Student: How does a binder cover the exposed methionines and aromatic rings of this site while also satisfying the acidic side chains among them? The target is ribosomal-protein-alanine N-acetyltransferase from Methanohalophilus.

Target: MLFRRFEGRDFAEVLQIEMEAFDDHDPYTYMNFYEMNPEGFLVAESGKTITGFVMGYRSSEQEGRIFSLAVKKEFQRRGIGQALLQVIQRHFRNLNVKYVRLEVRASNKNARRLYSRMGFVDSWYEPGYYIDGECGIIMKKYLYPAGLYEDLLTDNWPVIS

Starting binder: LTPAERKFKAILKKVSATFSSFVRALKRGKSVDEDDVIDLLDELEEIINDPDIPEKYLYVLKYIYKLAQLILKEVRKRKARQ

The two are predicted to dock like this:
Amino acid sequence: MLFRRFEGRDFAEVLQIEMEAFDDHDPYTYMNFYEMNPEGFLVAESGKTITGFVMGYRSSEQEGRIFSLAVKKEFQRRGIGQALLQVIQRHFRNLNVKYVRLEVRASNKNARRLYSRMGFVDSWYEPGYYIDGECGIIMKKYLYPAGLYEDLLTDNWPVIS
Amino acid sequence: LTPAERKFKAILKKVSATFSSFVRALKRGKSVDEDDVIDLLDELEEIINDPDIPEKYLYVLKYIYKLAQLILKEVRKRKARQ
């Protein structure tokens, strides 16, 4: 499994995965994110197939934010979601981000279990956070300083290209 | 951004909103007006053939065009069953 930066040629496959995973589908949002935060838009690739993606950005000096994470349905339950979280967290550590934040639907039990297993904890519950009125859960994870991972060479970790 | 990038970014924003409304309606089992899909396809065909289009916008606009063609086919199938 290769982990690399998203590139323009990946749009079709990433947007197909996004359309499977979420009710709201907006190609403009993905282009806008790519243009503003290209270094935080990462894909998982197996052979010539995109299997998943993660989108994260530094929202403040100390805060990283995961905007979107999805795994192609036929590739789920293979640890790809966990690996994408590990790669984006490494990216945030290299930017000296102190904690990572995300928002998730209260009903999205699979995503919540993954985030909890990866060390995210519930920080805040926001009633009516989503347009349909569903509660949003804000989850946070404190990161270690970037120096703890000085061995971020290609031989020891997934490659980000 | 270049003037071309600003132009096509604005175009992508409008086109994406229209396209997203079609996808949302179909996912919720609602009807989509065939003429609205045809109008989007006609607009996209002109946009995609603009020689000034930056490559990154061409990739995403071609994706929308391809899916809008599939949407039109699905809309016509549902109409034929009625």

Tutor: It needs both nonpolar and polar groups. Binder helix 1 lies against target H25, P27 and Y28, while helix 3 covers target F11, A12, L15 and M31. Both reach target E35. All structures here, and all gains, losses and neutral effects, are computed rather than measured.

Student: What does K62→T do? That helix 3 lysine has no stable contact with the target.

Tutor: It is predicted to be helpful, and the variant becomes the running best. The threonine also stays clear of the target, so contacts don't explain the gain.

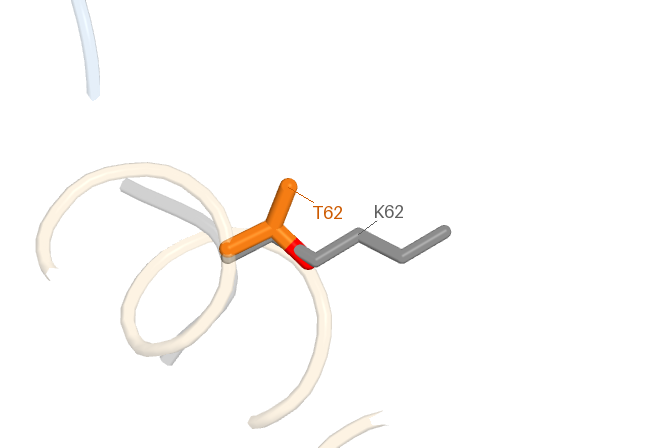
K62→T is shown with the old side chain gray and the new one orange; target residues, blue in close-ups, are too distant to appear. Here and below, any dashes link polar atoms that lie close in one sampled model; only those that persist from model to model count as bonds in the text.

Student: And Y63→K? This helix 3 tyrosine rests on target A12 and L15.

Tutor: The variant is far less likely to bind, by the model, which cannot place it reliably. A flexible, charged chain probably substitutes poorly for a ring on this nonpolar patch.

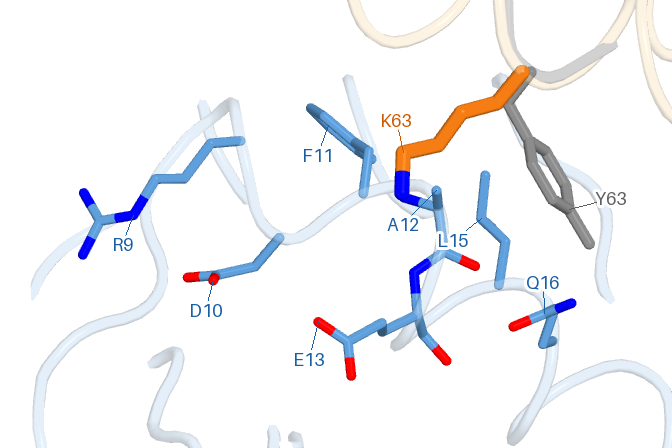
Y63→K is laid onto the earlier pose, near target F11, A12, L15 and Q16.

Student: What about Y63→W at that patch, together with R28→K, where the helix 1 arginine makes no lasting contact?

Tutor: The pair is expected to enhance affinity, and both are kept. Binder W63 covers target A12 and L15 and extends to M19, which binder L67 stops touching. Binder K28 stays unengaged. The broader ring may be responsible, but its effect isn't isolated.

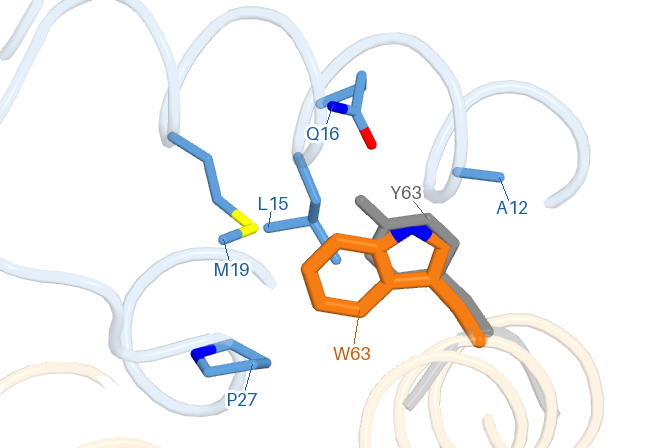
Y63→W is shown with target A12, L15, Q16 and M19.

Student: So binder L67, on helix 3, now lacks a steady partner. How does L67→T fare?

Tutor: It is predicted to strengthen binding and joins the running best. The threonine meets target M19, and binder W63 gains a hydrogen bond to target Q16. Perhaps a smaller neighbor lets the tryptophan settle.

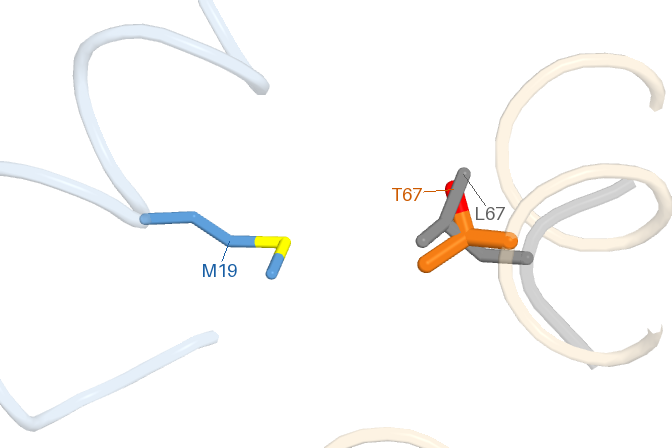
L67→T appears beside target M19.

Student: Suppose K27→Q comes with Y57→F. The helix 1 lysine hydrogen-bonds to the backbone of target M19; the helix 3 tyrosine touches target M31 and hydrogen-bonds to E35.

Tutor: That variant is predicted to bind more weakly, so neither change is kept. The glutamine only grazes target F22 and D23. The phenylalanine retains target M31 but has no hydroxyl for E35, although binder K9 now leans on that glutamate. Either lost hydrogen bond could matter.

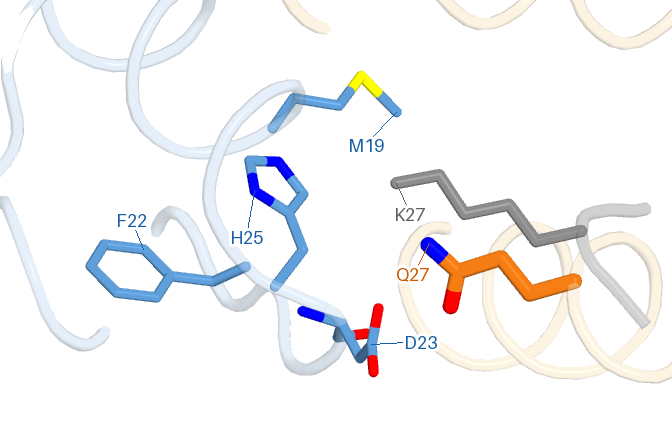
K27→Q is shown near target M19, F22, D23 and H25.

Student: Binder K13, on helix 1, lies against target Y28. What happens with K13→V?

Tutor: The change is expected to reduce affinity, and lysine stays. Valine still touches target Y28, and binder Y59 picks up target F11, so the contacts offer no clear explanation. A short, branched side chain may cover the ring less well or suit the helix less.

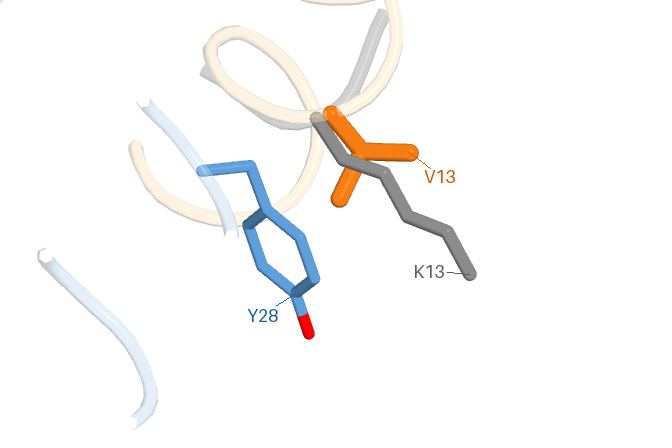
K13→V appears next to target Y28.

Student: And K9→R? This helix 1 lysine touches target Y28, hydrogen-bonds to N32 and forms a salt bridge with E35.

Tutor: It is predicted to be harmless but no improvement, leaving the running best as it is. Arginine preserves those interactions and adds a hydrogen bond to target Y28, while binder Y59 reaches target F11. Either positive side chain seems adequate.

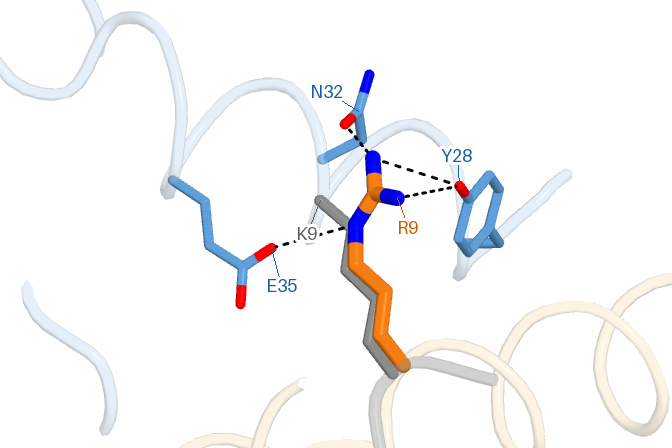
K9→R is shown with target Y28, N32 and E35.

Student: What of V23→L with V60→F? Binder V23, on helix 1, has no consistent contact at present; V60, on helix 3, sits against target F11, L15 and M31.

Tutor: Together they are predicted to weaken binding, and both valines stay. The leucine reaches target M19, and the phenylalanine adds target P27 and Y28. However, binder K27 loses its backbone hydrogen bond, binder K56 leaves target M31, and binder E5 nears the like-charged target E35. The added bulk may shift the binder unfavorably.

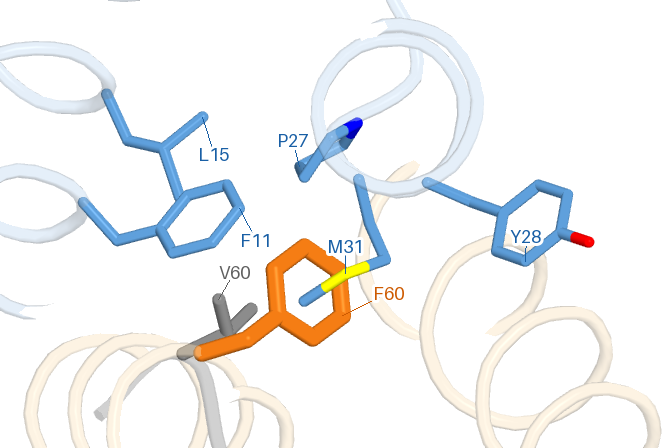
V60→F is shown among target F11, L15, P27, Y28 and M31.

Student: How about Y57→L alone, replacing the tyrosine that meets target M31 and E35?

Tutor: The variant is predicted to bind much more weakly and is set aside. Leucine keeps the contact with target M31 but cannot hydrogen-bond to E35. Nonpolar contact alone appears insufficient here.

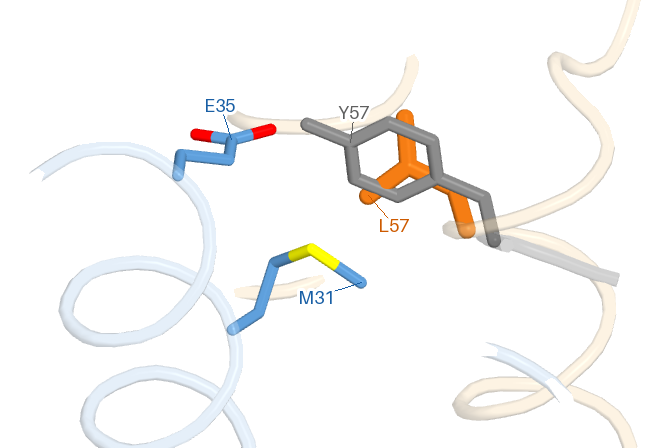
Y57→L appears beside target M31 and E35.

Student: And Y57→R at that same spot, plus I64→T, where the helix 3 isoleucine touches target P27?

Tutor: By the model, this variant is far less likely to bind, and it is dropped. No dependable bound arrangement emerges. Losing the ring, putting a polar group against the proline, or both could be the cause.

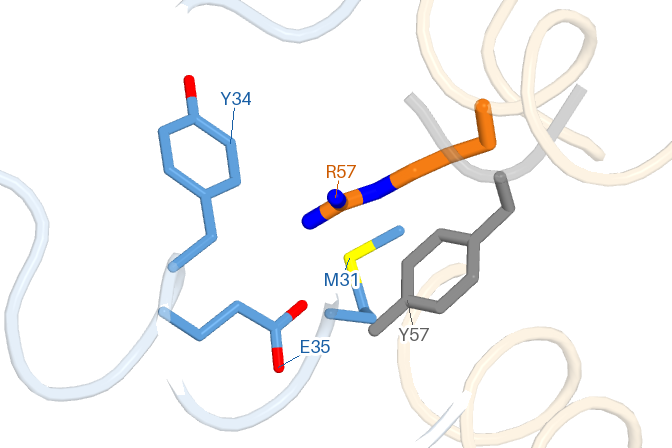
Y57→R is laid onto the earlier pose, near target M31, Y34 and E35.

Student: Binder L12, on helix 1, nestles against target Y28 and M31. What does L12→F do?

Tutor: It is predicted to be very harmful, so leucine remains. Phenylalanine keeps both partners and adds target P27, so no lost contact accounts for it. The rigid ring may fit this space poorly.

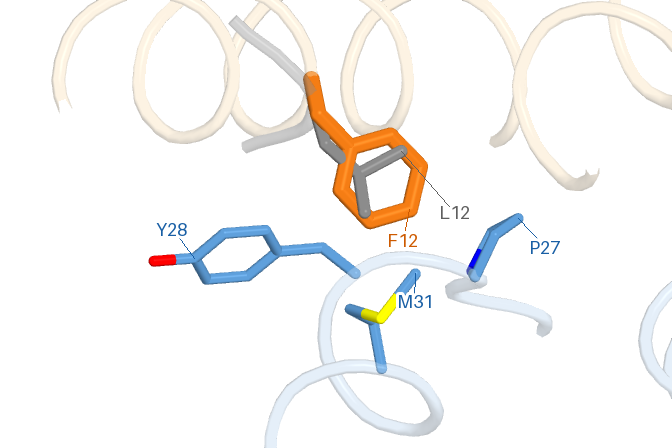
L12→F is shown with target P27, Y28 and M31.

Student: Consider K56→R with W63→Y. The helix 3 lysine lies against target M31 and E35, forming a salt bridge with the latter. The tryptophan covers target A12, L15, Q16 and M19, hydrogen-bonding to Q16 and the A12 backbone.

Tutor: This variant is predicted to bind more tightly and becomes the running best. Arginine retains the lysine's interactions and adds target Y34. The restored tyrosine touches target A12, L15 and H25, with a hydrogen bond to that histidine. Either change, or both, could supply the gain.

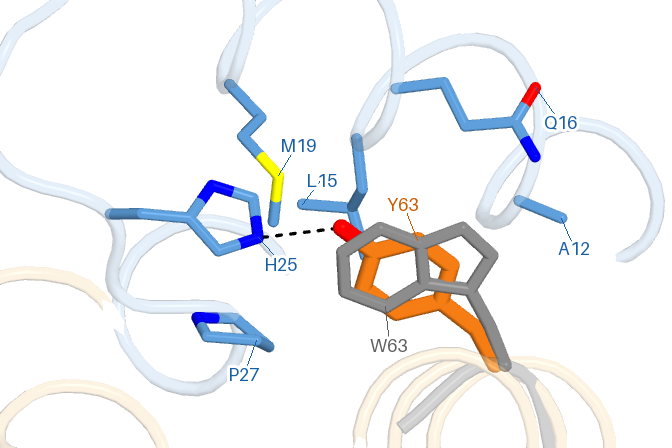
W63→Y is shown with target A12, L15, Q16, M19 and H25.

Student: With that tyrosine on target A12, L15 and H25, what follows from Y63→I?

Tutor: It is expected to reduce affinity sharply, and tyrosine stays. Isoleucine touches target F11 and A12 but misses L15 and H25. Binder F19 also leaves target H25, and binder R24 loses a salt bridge with target D24. An aromatic ring's reach seems necessary to seat the binder.

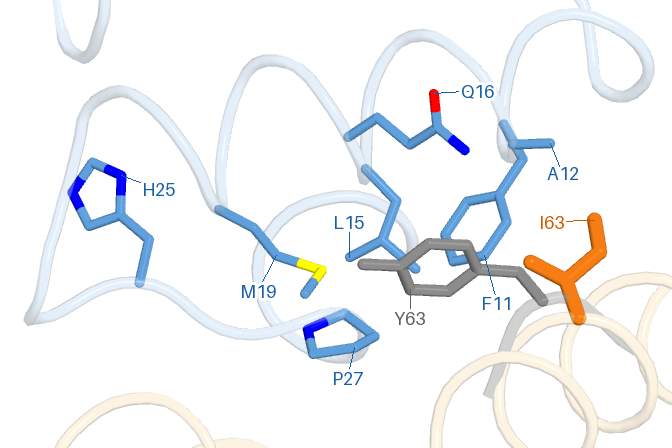
Y63→I appears among target F11, A12, L15 and H25.

Student: What if Y63→I comes with R56→F, replacing the arginine on target M31, Y34 and E35?

Tutor: The pair is predicted to weaken binding greatly, and neither is kept. Phenylalanine retains target M31 and Y34 but gives up the salt bridge, while isoleucine again misses target L15 and H25. Since Y63→I alone has a large predicted cost, the phenylalanine's share is unclear.

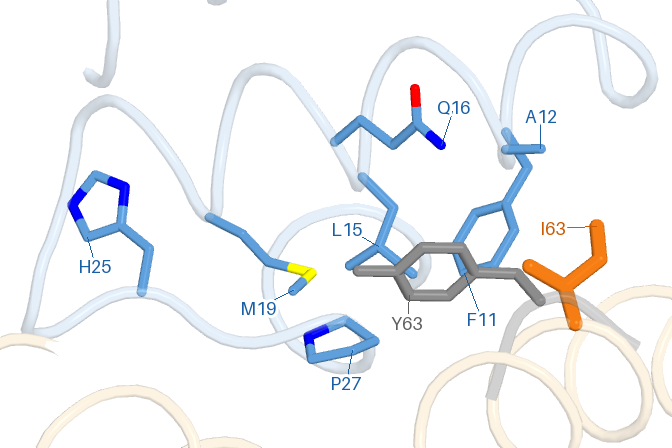
Y63→I, from the paired variant, is shown with target F11, A12, L15 and H25.

Student: Back at the binder lysine lying on target Y28, how does K13→F fare?

Tutor: Predicted binding is about the same, so the running best keeps lysine. Phenylalanine also rests on target Y28. A ring and lysine's long carbon chain may offer comparable surfaces, which valine cannot match.

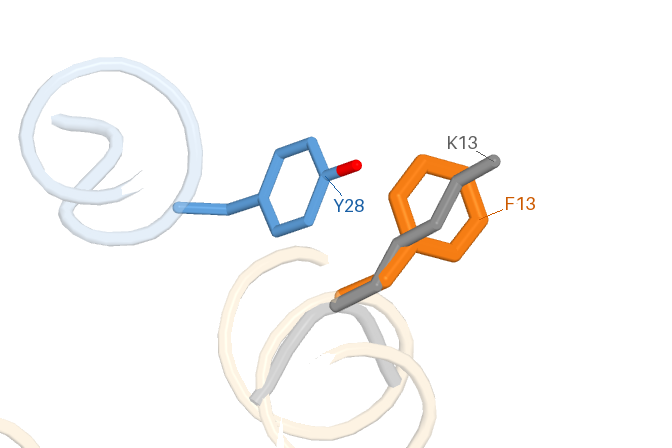
K13→F appears next to target Y28.

Student: And Y57→G, removing the side chain that touches target M31 and hydrogen-bonds to E35?

Tutor: That change is predicted to be very harmful and is discarded. Glycine holds neither partner, and binder K9 slips off target Y28, although binder S16 and K27 gain contacts. The missing side chain probably matters, and glycine may also loosen the helix.

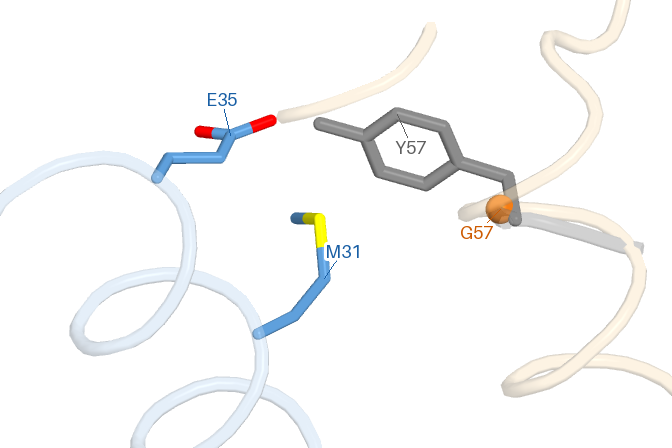
Y57→G is shown near target M31 and E35.

Student: Which design is best overall?

Tutor: The one carrying R28→K, K56→R, K62→T and L67→T, with binder position 63 back to tyrosine. By the model it is far more likely to bind than the start, and its interface is confidently predicted.

Final binder: LTPAERKFKAILKKVSATFSSFVRALKKGKSVDEDDVIDLLDELEEIINDPDIPERYLYVLTYIYKTAQLILKEVRKRKARQ

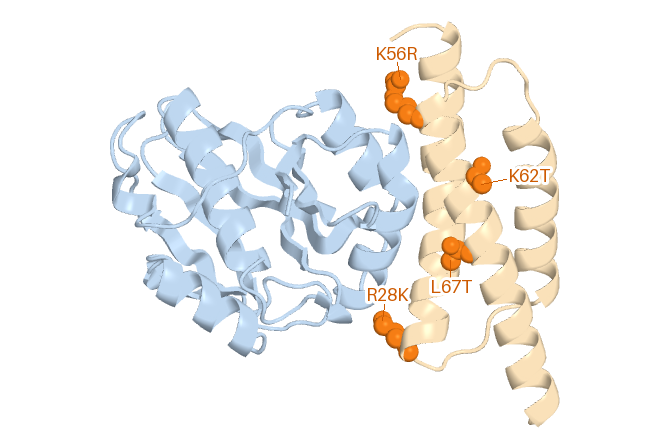
The whole complex shows the target in pale blue and the binder in pale orange, with side chains that differ from the start as orange spheres.

Student: What does this target want from a binder?

Tutor: The predictions favor an aromatic ring at binder position 63, over target A12 and L15, and a tyrosine at binder position 57, covering target M31 while hydrogen-bonding to E35. The best design flanks that glutamate with positive side chains at binder positions 9 and 56. Against target Y28, the predictions favor leucine at binder position 12 and a long or aromatic side chain at 13. They also prefer threonine at binder position 67, beside target M19, and at 62, for reasons the contacts don't reveal.

They disfavor removing either key ring, shortening binder position 13 to valine, and adding bulk at 12, or at 23 and 60 together. Touching more of this target does not necessarily improve predicted binding.